The target is the ribonuclease VapC3 from Methanocaldococcus: MDAVIDTSVIIEIFRGNKDTLYQICDYNCKITSITVFELYCGNLKENEMIMIDSLPKLNFDDKSSKIAGNIFKKLKKEGKIPSVKDLLIASIFY

The starting binder is a nanobody of 124 residues: QVKLEESGGGLVQAGGSLRLSCAASERLSSDSSEAWFRQAPGAEREFVAVIKLRNGRIYYADSVKGRFTISRDNAKVTVYLQMNNLKREDTAVYFCAVLVSPILVLRPGFFDYWGQGTQVTVSS

Computed backbone of the complex, before any changes:
Amino acid sequence: MDAVIDTSVIIEIFRGNKDTLYQICDYNCKITSITVFELYCGNLKENEMIMIDSLPKLNFDDKSSKIAGNIFKKLKKEGKIPSVKDLLIASIFY
Amino acid sequence: QVKLEESGGGLVQAGGSLRLSCAASERLSSDSSEAWFRQAPGAEREFVAVIKLRNGRIYYADSVKGRFTISRDNAKVTVYLQMNNLKREDTAVYFCAVLVSPILVLRPGFFDYWGQGTQVTVSS
Repeated sequence: MDAVIDTSVIIEIFRGNKDTLYQICDYNCKITSITVFELYCGNLKENEMIMIDSLPKLNFDDKSSKIAGNIFKKLKKEGKIPSVKDLLIASIFY
Repeated sequence: QVKLEESGGGLVQAGGSLRLSCAASERLSSDSSEAWFRQAPGAEREFVAVIKLRNGRIYYADSVKGRFTISRDNAKVTVYLQMNNLKREDTAVYFCAVLVSPILVLRPGFFDYWGQGTQVTVSS
């Protein structure tokens, strides 16, 4: 069973929250390259960087880029401008 | 419960080598990782090396990269730490530990099983 975990889940584990880890242990956990970016905006310890490196990644790629651009144009026409981060993450799964 | 027993520690001169062994009492699940930690007097346990059983991926602390090598035997019940070019700062009690988790979390408090430790002392 695959699951994508977000930045907040990773941060709780970094802070020593074992309950968060136990809730997700039964899944094949992945993180997006956008989540990697968010985590690297903070001050990471060596062991935290290793933990991020060890997780399977879902990358924002050429296909995701085109999907994100098309969704942005559609929402702009509707008078809605989404958070760029949320748009990029959503486009990975589209 | 899994029991872990370290061996191979001792006194060695700087620049020398030692090989540590950790025997597990039973085979570990593929979701496990086996790691070496160390603790110098008055310090917290620090990460040294880890191998993920599922995919064989290996990670090292920067302080030991290029000098230490973690490995497993074909029976997958023993893990080794080959320690080359030893330095005085490598002096510590070395612990074998197992994490039963698909997510690699390198905090000591998350590890499920621990050995008793083996002393490594590096002299001038």

The site is largely helical. It offers the target's hydrophobic I13, F14, L21, I24, I50 and M51, alongside polar and acidic residues such as E46, N47, D53 and S54. The nanobody, numbered sequentially rather than by an antibody scheme, meets it mainly through CDR3, with help from Y59 in CDR2 and F47 and D62 in the framework. Every structure and binding effect here is a model's prediction, and experiments might show otherwise.

What happens if the starting design takes S101→D + P102→Y + L106→R + F110→H?

Result: The calculation strongly disfavors this mutant and cannot place it reliably. In the starting design, L106 rests against the target's N47 and I50, and F110 against G16, K18 and L21. More polar side chains may suit these spots poorly, but the mutations cannot be judged separately.

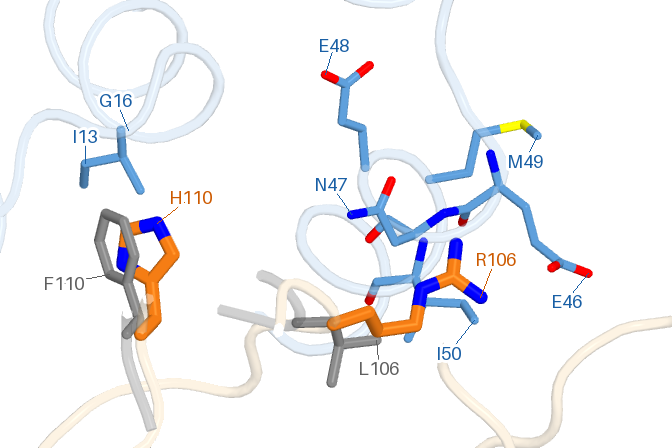
F110→H and L106→R are laid onto the earlier pose near the target's G16, N47 and I50, with old side chains gray, new ones orange and target residues blue. Only one of the repeated predictions is pictured each time, with dashes for its possible hydrogen bonds; the description keeps to bonds found in a majority of the models.

How does S101→A + I103→G + L104→S + G109→T compare with the start?

Result: A large loss is predicted, with no dependable binding geometry. The binder's I103 sits among the target's L21, I24, C29 and L55, and L104 lies against S54. Glycine and serine remove most of that hydrocarbon, a plausible cause of the loss.

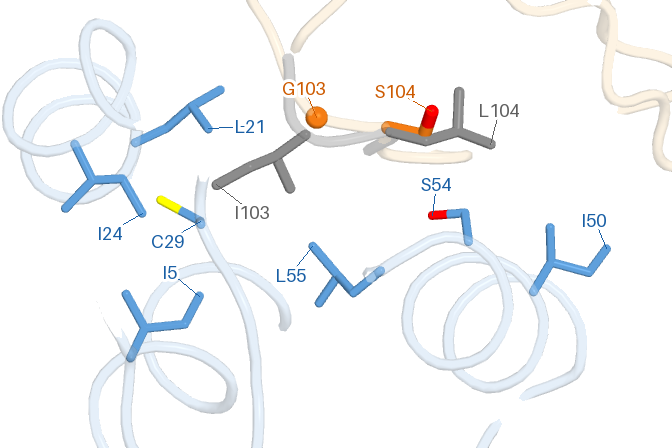
I103→G and L104→S are superimposed on the earlier pose beside the target's L21, I24, C29, S54 and L55.

What about S101→T + L104→F + V105→L + R107→D?

Result: This mutant is predicted to bind much more weakly, and its position is uncertain. V105 originally nestles against the target's I13, L21 and M51, while R107 hydrogen-bonds to the backbone of F14. Aspartate cannot donate that bond, and the larger residues at 104 and 105 may also shift the loop.

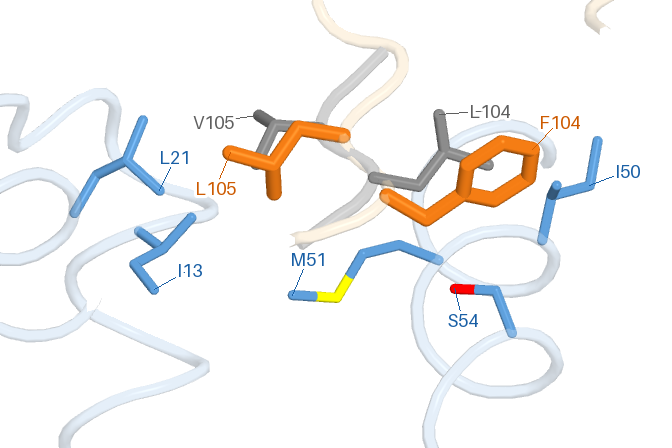
V105→L and L104→F appear with the target's I13, L21, I50, M51 and S54.

How does the calculation treat L104→I + L106→T + R107→A + F110→R?

Result: It heavily disfavors the mutant and settles on no clear arrangement. Alanine cannot keep R107's bond to the target's F14, threonine offers I50 less hydrocarbon, and arginine brings positive charge to a position beside the target's K18. Any of these could contribute.

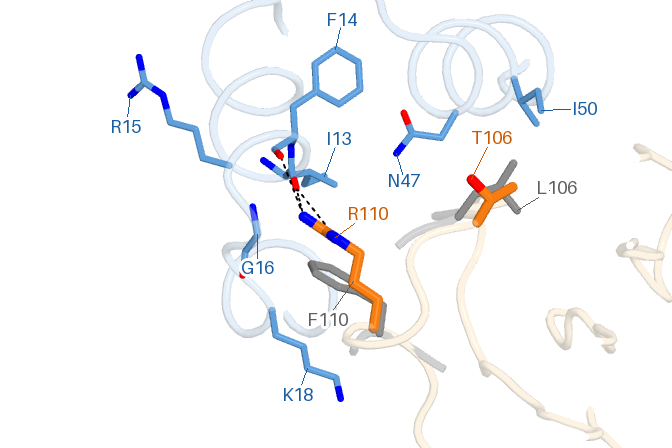
F110→R and L106→T are shown near the target's G16, K18, N47 and I50.

Where does K52→E + S101→I + L104→I + F110→Y lead?

Result: It leads to a large predicted loss and no trustworthy placement. The binder's K52 and S101 only graze the target's S54 and L21, and the swaps at 104 and 110 are conservative. The old contacts offer no clear explanation, though reversing a charge near this acidic stretch of the target may be costly.

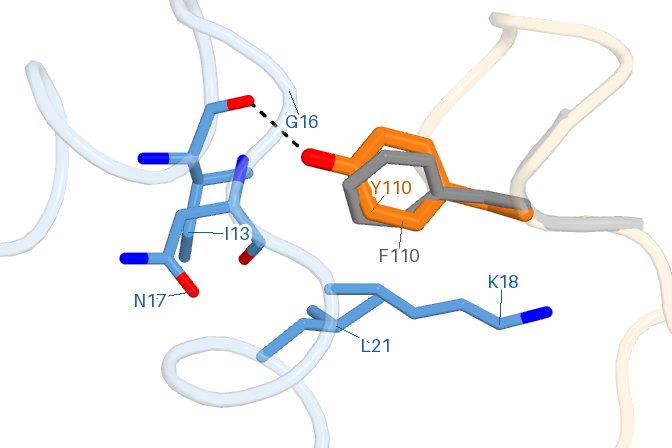
F110→Y is drawn with the target's I13, G16, N17, K18 and L21.

What does K52→R + R54→N + S101→N + P102→R do?

Result: Predicted binding is essentially unchanged, and the starting design remains the running best. R102 trades proline's contact with the target's C25 for hydrogen bonds to N28 and the backbone of D26, while N101 leans on L21. R52 bonds to the backbone of the target's S54, Y59 gains a bond to D53, and the binder's own position 54 still makes no lasting contact. Extra hydrogen bonds need not pay, perhaps because their groups must first give up water.

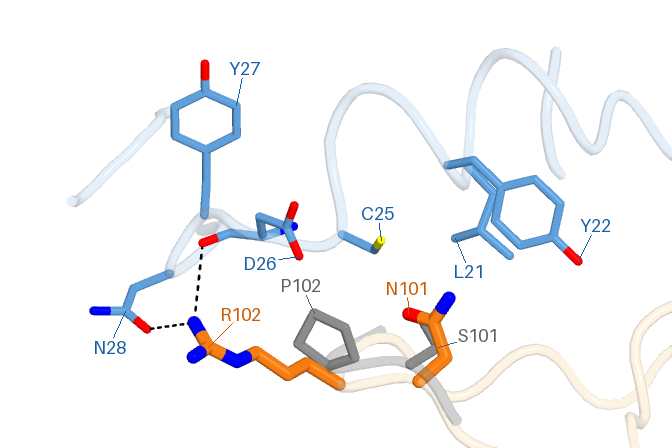
P102→R and S101→N appear beside the target's L21, C25, D26 and N28.

How does Y59→V + I103→R + V105→E + F110→T fare?

Result: The calculation strongly disfavors it and yields no reliable complex. I103 and V105 both face the hydrophobic patch around the target's L21, where burying charges would probably be expensive. The aromatic rings at 59 and 110 disappear too.

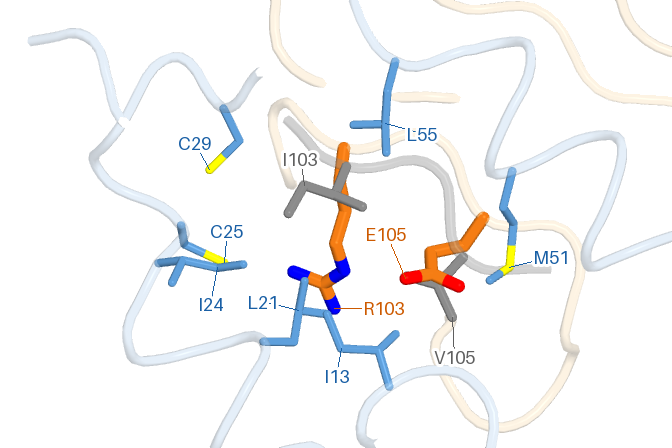
I103→R and V105→E are laid onto the earlier pose among the target's I13, L21, I24, M51 and L55.

What follows from K52→Y + Y59→L + L104→T + F110→Q?

Result: Much weaker binding is predicted, with the nanobody's orientation left unresolved. The mutant replaces the Y59 ring that covers the target's I50 and S54, and the F110 ring beside K18 and L21. Losing these broad surfaces may matter, but the effect belongs to the whole set.

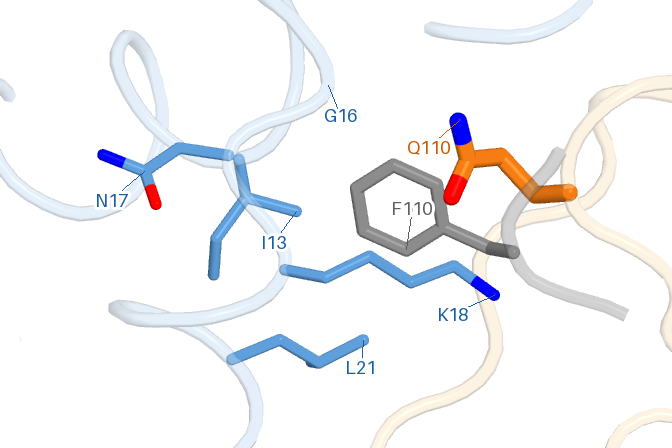
F110→Q is shown with the target's I13, G16, N17, K18 and L21.

What does V105→W do on its own?

Result: The mutant is predicted to bind more weakly than the start. Tryptophan keeps valine's contacts with the target's I13, L21 and M51 and extends to F14, N47 and E48, but the binder's P102 loses touch with C25. The bulky ring may be displacing the rest of this loop.

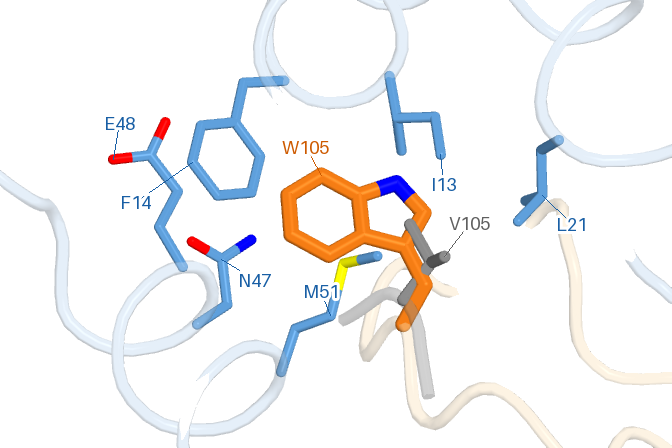
V105→W is drawn among the target's I13, F14, L21, N47, E48 and M51.

And what of P102→A + L106→I + G109→N + F110→S?

Result: This is a predicted loss. A102 no longer holds the target's C25, and S110 gives up phenylalanine's contacts with G16, K18 and L21. N109 keeps its backbone bond to K18, I106 adds one to N47, and K52 bonds to the backbone of S54. These polar contacts apparently do not make up for the missing packing.

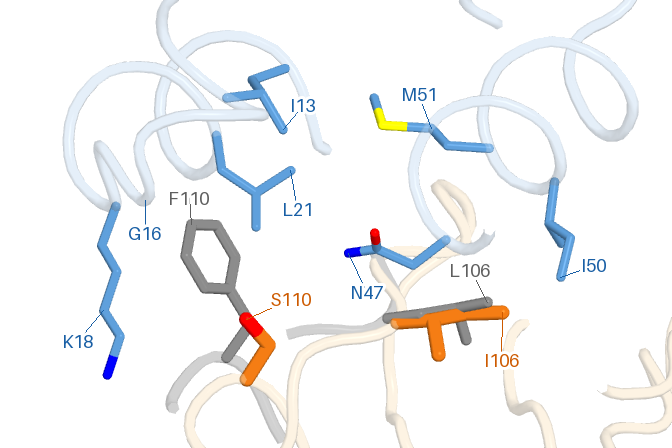
L106→I and F110→S appear near the target's G16, K18, L21, N47 and I50.

What comes of I58→L + P102→T + V105→W + R107→E?

Result: The calculation favors this mutant, and all its mutations carry forward as the running best. W105 reaches the same target residues as it did alone. Now, however, T102 hydrogen-bonds to the backbones of the target's C25 and Y27, and E107 bonds to N47 in place of arginine's bond to F14. L58 makes no lasting contact. Elsewhere Y59 gains a bond to D53, while D62, I103 and L106 lose packing against E46, L55 and N47, respectively.

Since tryptophan alone is disfavored, the predicted gain depends on the accompanying mutations. Threonine may anchor the loop where proline lets go, but no mutant isolates that effect.

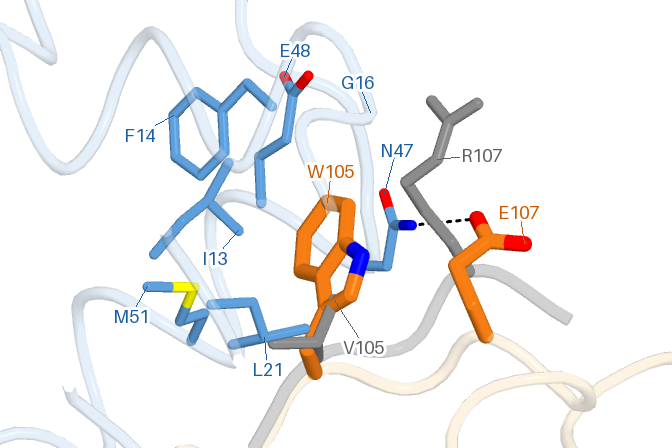
V105→W and R107→E are shown with the target's I13, F14, L21, N47, E48 and M51.

How does the running best respond to K52→R?

Result: The calculation sees no real difference, so lysine stays. In this background K52 hydrogen-bonds to the backbone of the target's S54, whereas arginine simply lies against that residue. The binder's I103 and L104 pick up contacts with C25 and I50. Either long, positive side chain seems acceptable here.

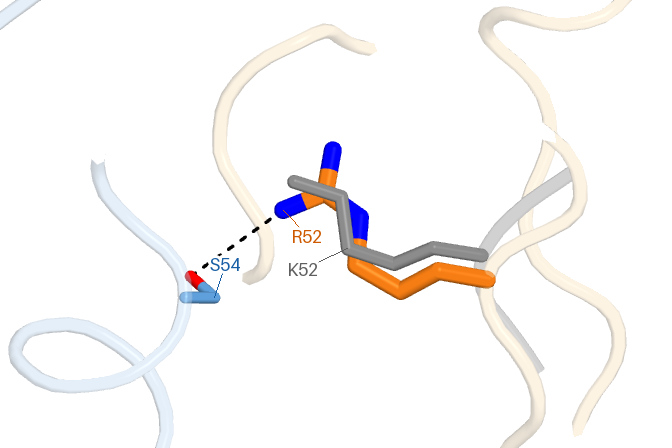
K52→R is drawn beside the target's S54.

What is the effect of I103→L?

Result: The mutant is predicted to bind more tightly and becomes the running best. Isoleucine touches the target's L21, I24, C29 and M51, and leucine keeps only I24 and M51. Around it, S101 gains a hydrogen bond to the backbone of C25 and F110 settles against C25, while T102 loses its bonds to C25 and its packing against Y27. Leucine branches farther from the backbone, which may let the loop seat better even though the residue itself touches less.

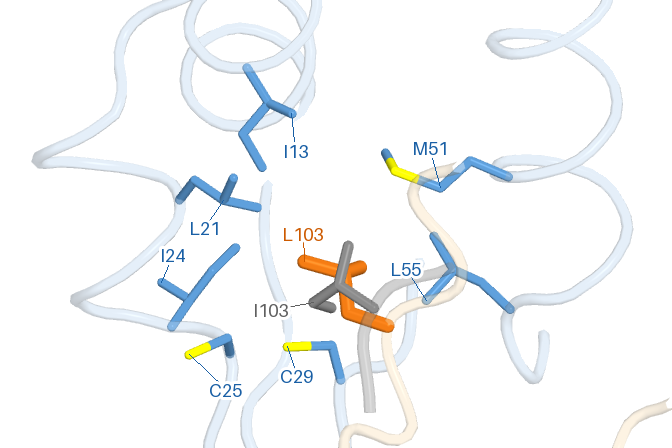
I103→L appears among the target's L21, I24, C25, C29 and M51.

Where does K52→R + L103→I + W105→V + D112→N leave the design?

Result: The mutant is disfavored by the calculation. I103 regains the target's L21 and C29, and T102 its bonds to C25, but V105 reaches only I13 and L21. The target's D53 also loses its salt bridge with the binder's R57 and its hydrogen bond with Y59. R52 keeps the bond to S54, and position 112 stays out of steady contact. Undoing the favored leucine probably contributes, so valine's share is unclear.

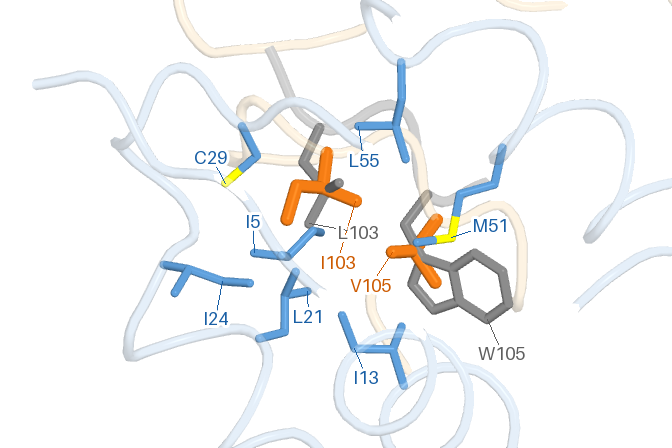
L103→I and W105→V are shown with the target's I13, L21, I24, C29 and M51.

What happens with R57→A + Y59→N + T102→S + L106→V?

Result: A large loss is predicted. A57 cannot form the salt bridge to the target's D53, and N59 touches only I50, giving up tyrosine's hydrogen bond to D53 and contact with S54. By contrast, S102 preserves the bond to Y27's backbone, and V106 still meets I50 while adding N47. This pattern points to the CDR2 mutations as the likelier cause.

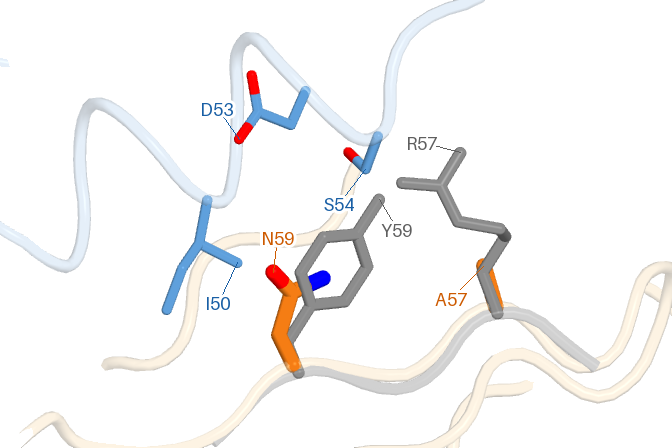
Y59→N and R57→A are drawn near the target's I50, D53 and S54.

What does the single mutation Y59→H do?

Result: The mutant is predicted to bind far more weakly. Histidine still touches the target's I50 and hydrogen-bonds to D53, and only the contact with S54 disappears. That small difference hardly explains so large an effect, although tyrosine's longer, less polar side chain may fit this helix better.

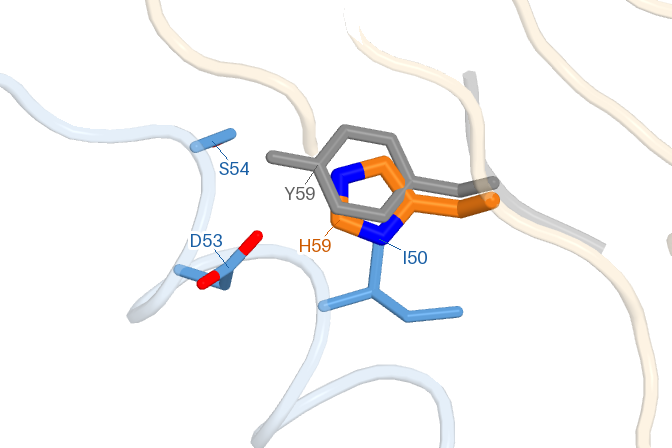
Y59→H appears against the target's I50, D53 and S54.

How does S101→P compare with the running best?

Result: It brings a predicted loss, so serine stays. S101 hydrogen-bonds to the backbone of the target's C25, whereas proline can only rest against that residue. The binder's K52 also loses its bond to S54, suggesting that the rigid ring shifts the fit beyond its own position.

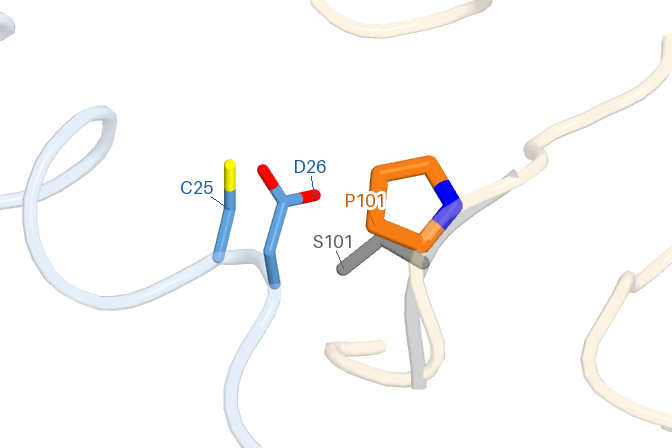
S101→P is shown beside the target's C25 and D26.

The best design overall carries I58→L + P102→T + I103→L + V105→W + R107→E: QVKLEESGGGLVQAGGSLRLSCAASERLSSDSSEAWFRQAPGAEREFVAVIKLRNGRLYYADSVKGRFTISRDNAKVTVYLQMNNLKREDTAVYFCAVLVSTLLWLEPGFFDYWGQGTQVTVSS

It is strongly favored over the start by the calculation, though confidence in its modelled interface is only moderate.

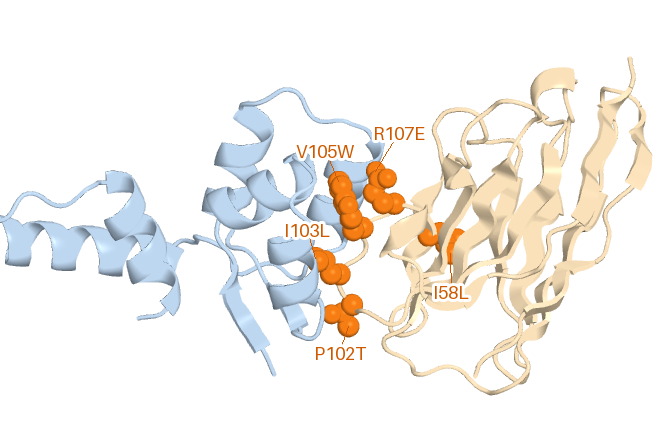
The whole final complex shows the target in pale blue and the binder in pale orange, with side chains that differ from the start as orange spheres.

What, then, does this target want from a binder? The predictions favor a hydrophobic CDR3 core: leucine rather than isoleucine at 103 against the target's I24 and M51, L104 and L106 along S54 and I50, and F110 beside L21, Y22 and C25. Tryptophan at 105 spans the surface from I13 and F14 to M51, but it is favored only as part of the set with L58, T102 and E107.

Around that core, the favored design has small hydroxyl side chains at 101 and 102 bonding to the target's backbone at C25 and Y27, and E107 bonding to N47. In CDR2 it has lysine or arginine at 52 near S54, R57 paired with D53, and tyrosine at 59, the position with the clearest single-mutation evidence.

The predictions argue against histidine at 59 and proline at 101. Less directly, because these come from combined mutations, they argue against charging or stripping away the core side chains and against removing the binder's partners for D53. They favor a loop that fits as a whole over one that merely adds contacts.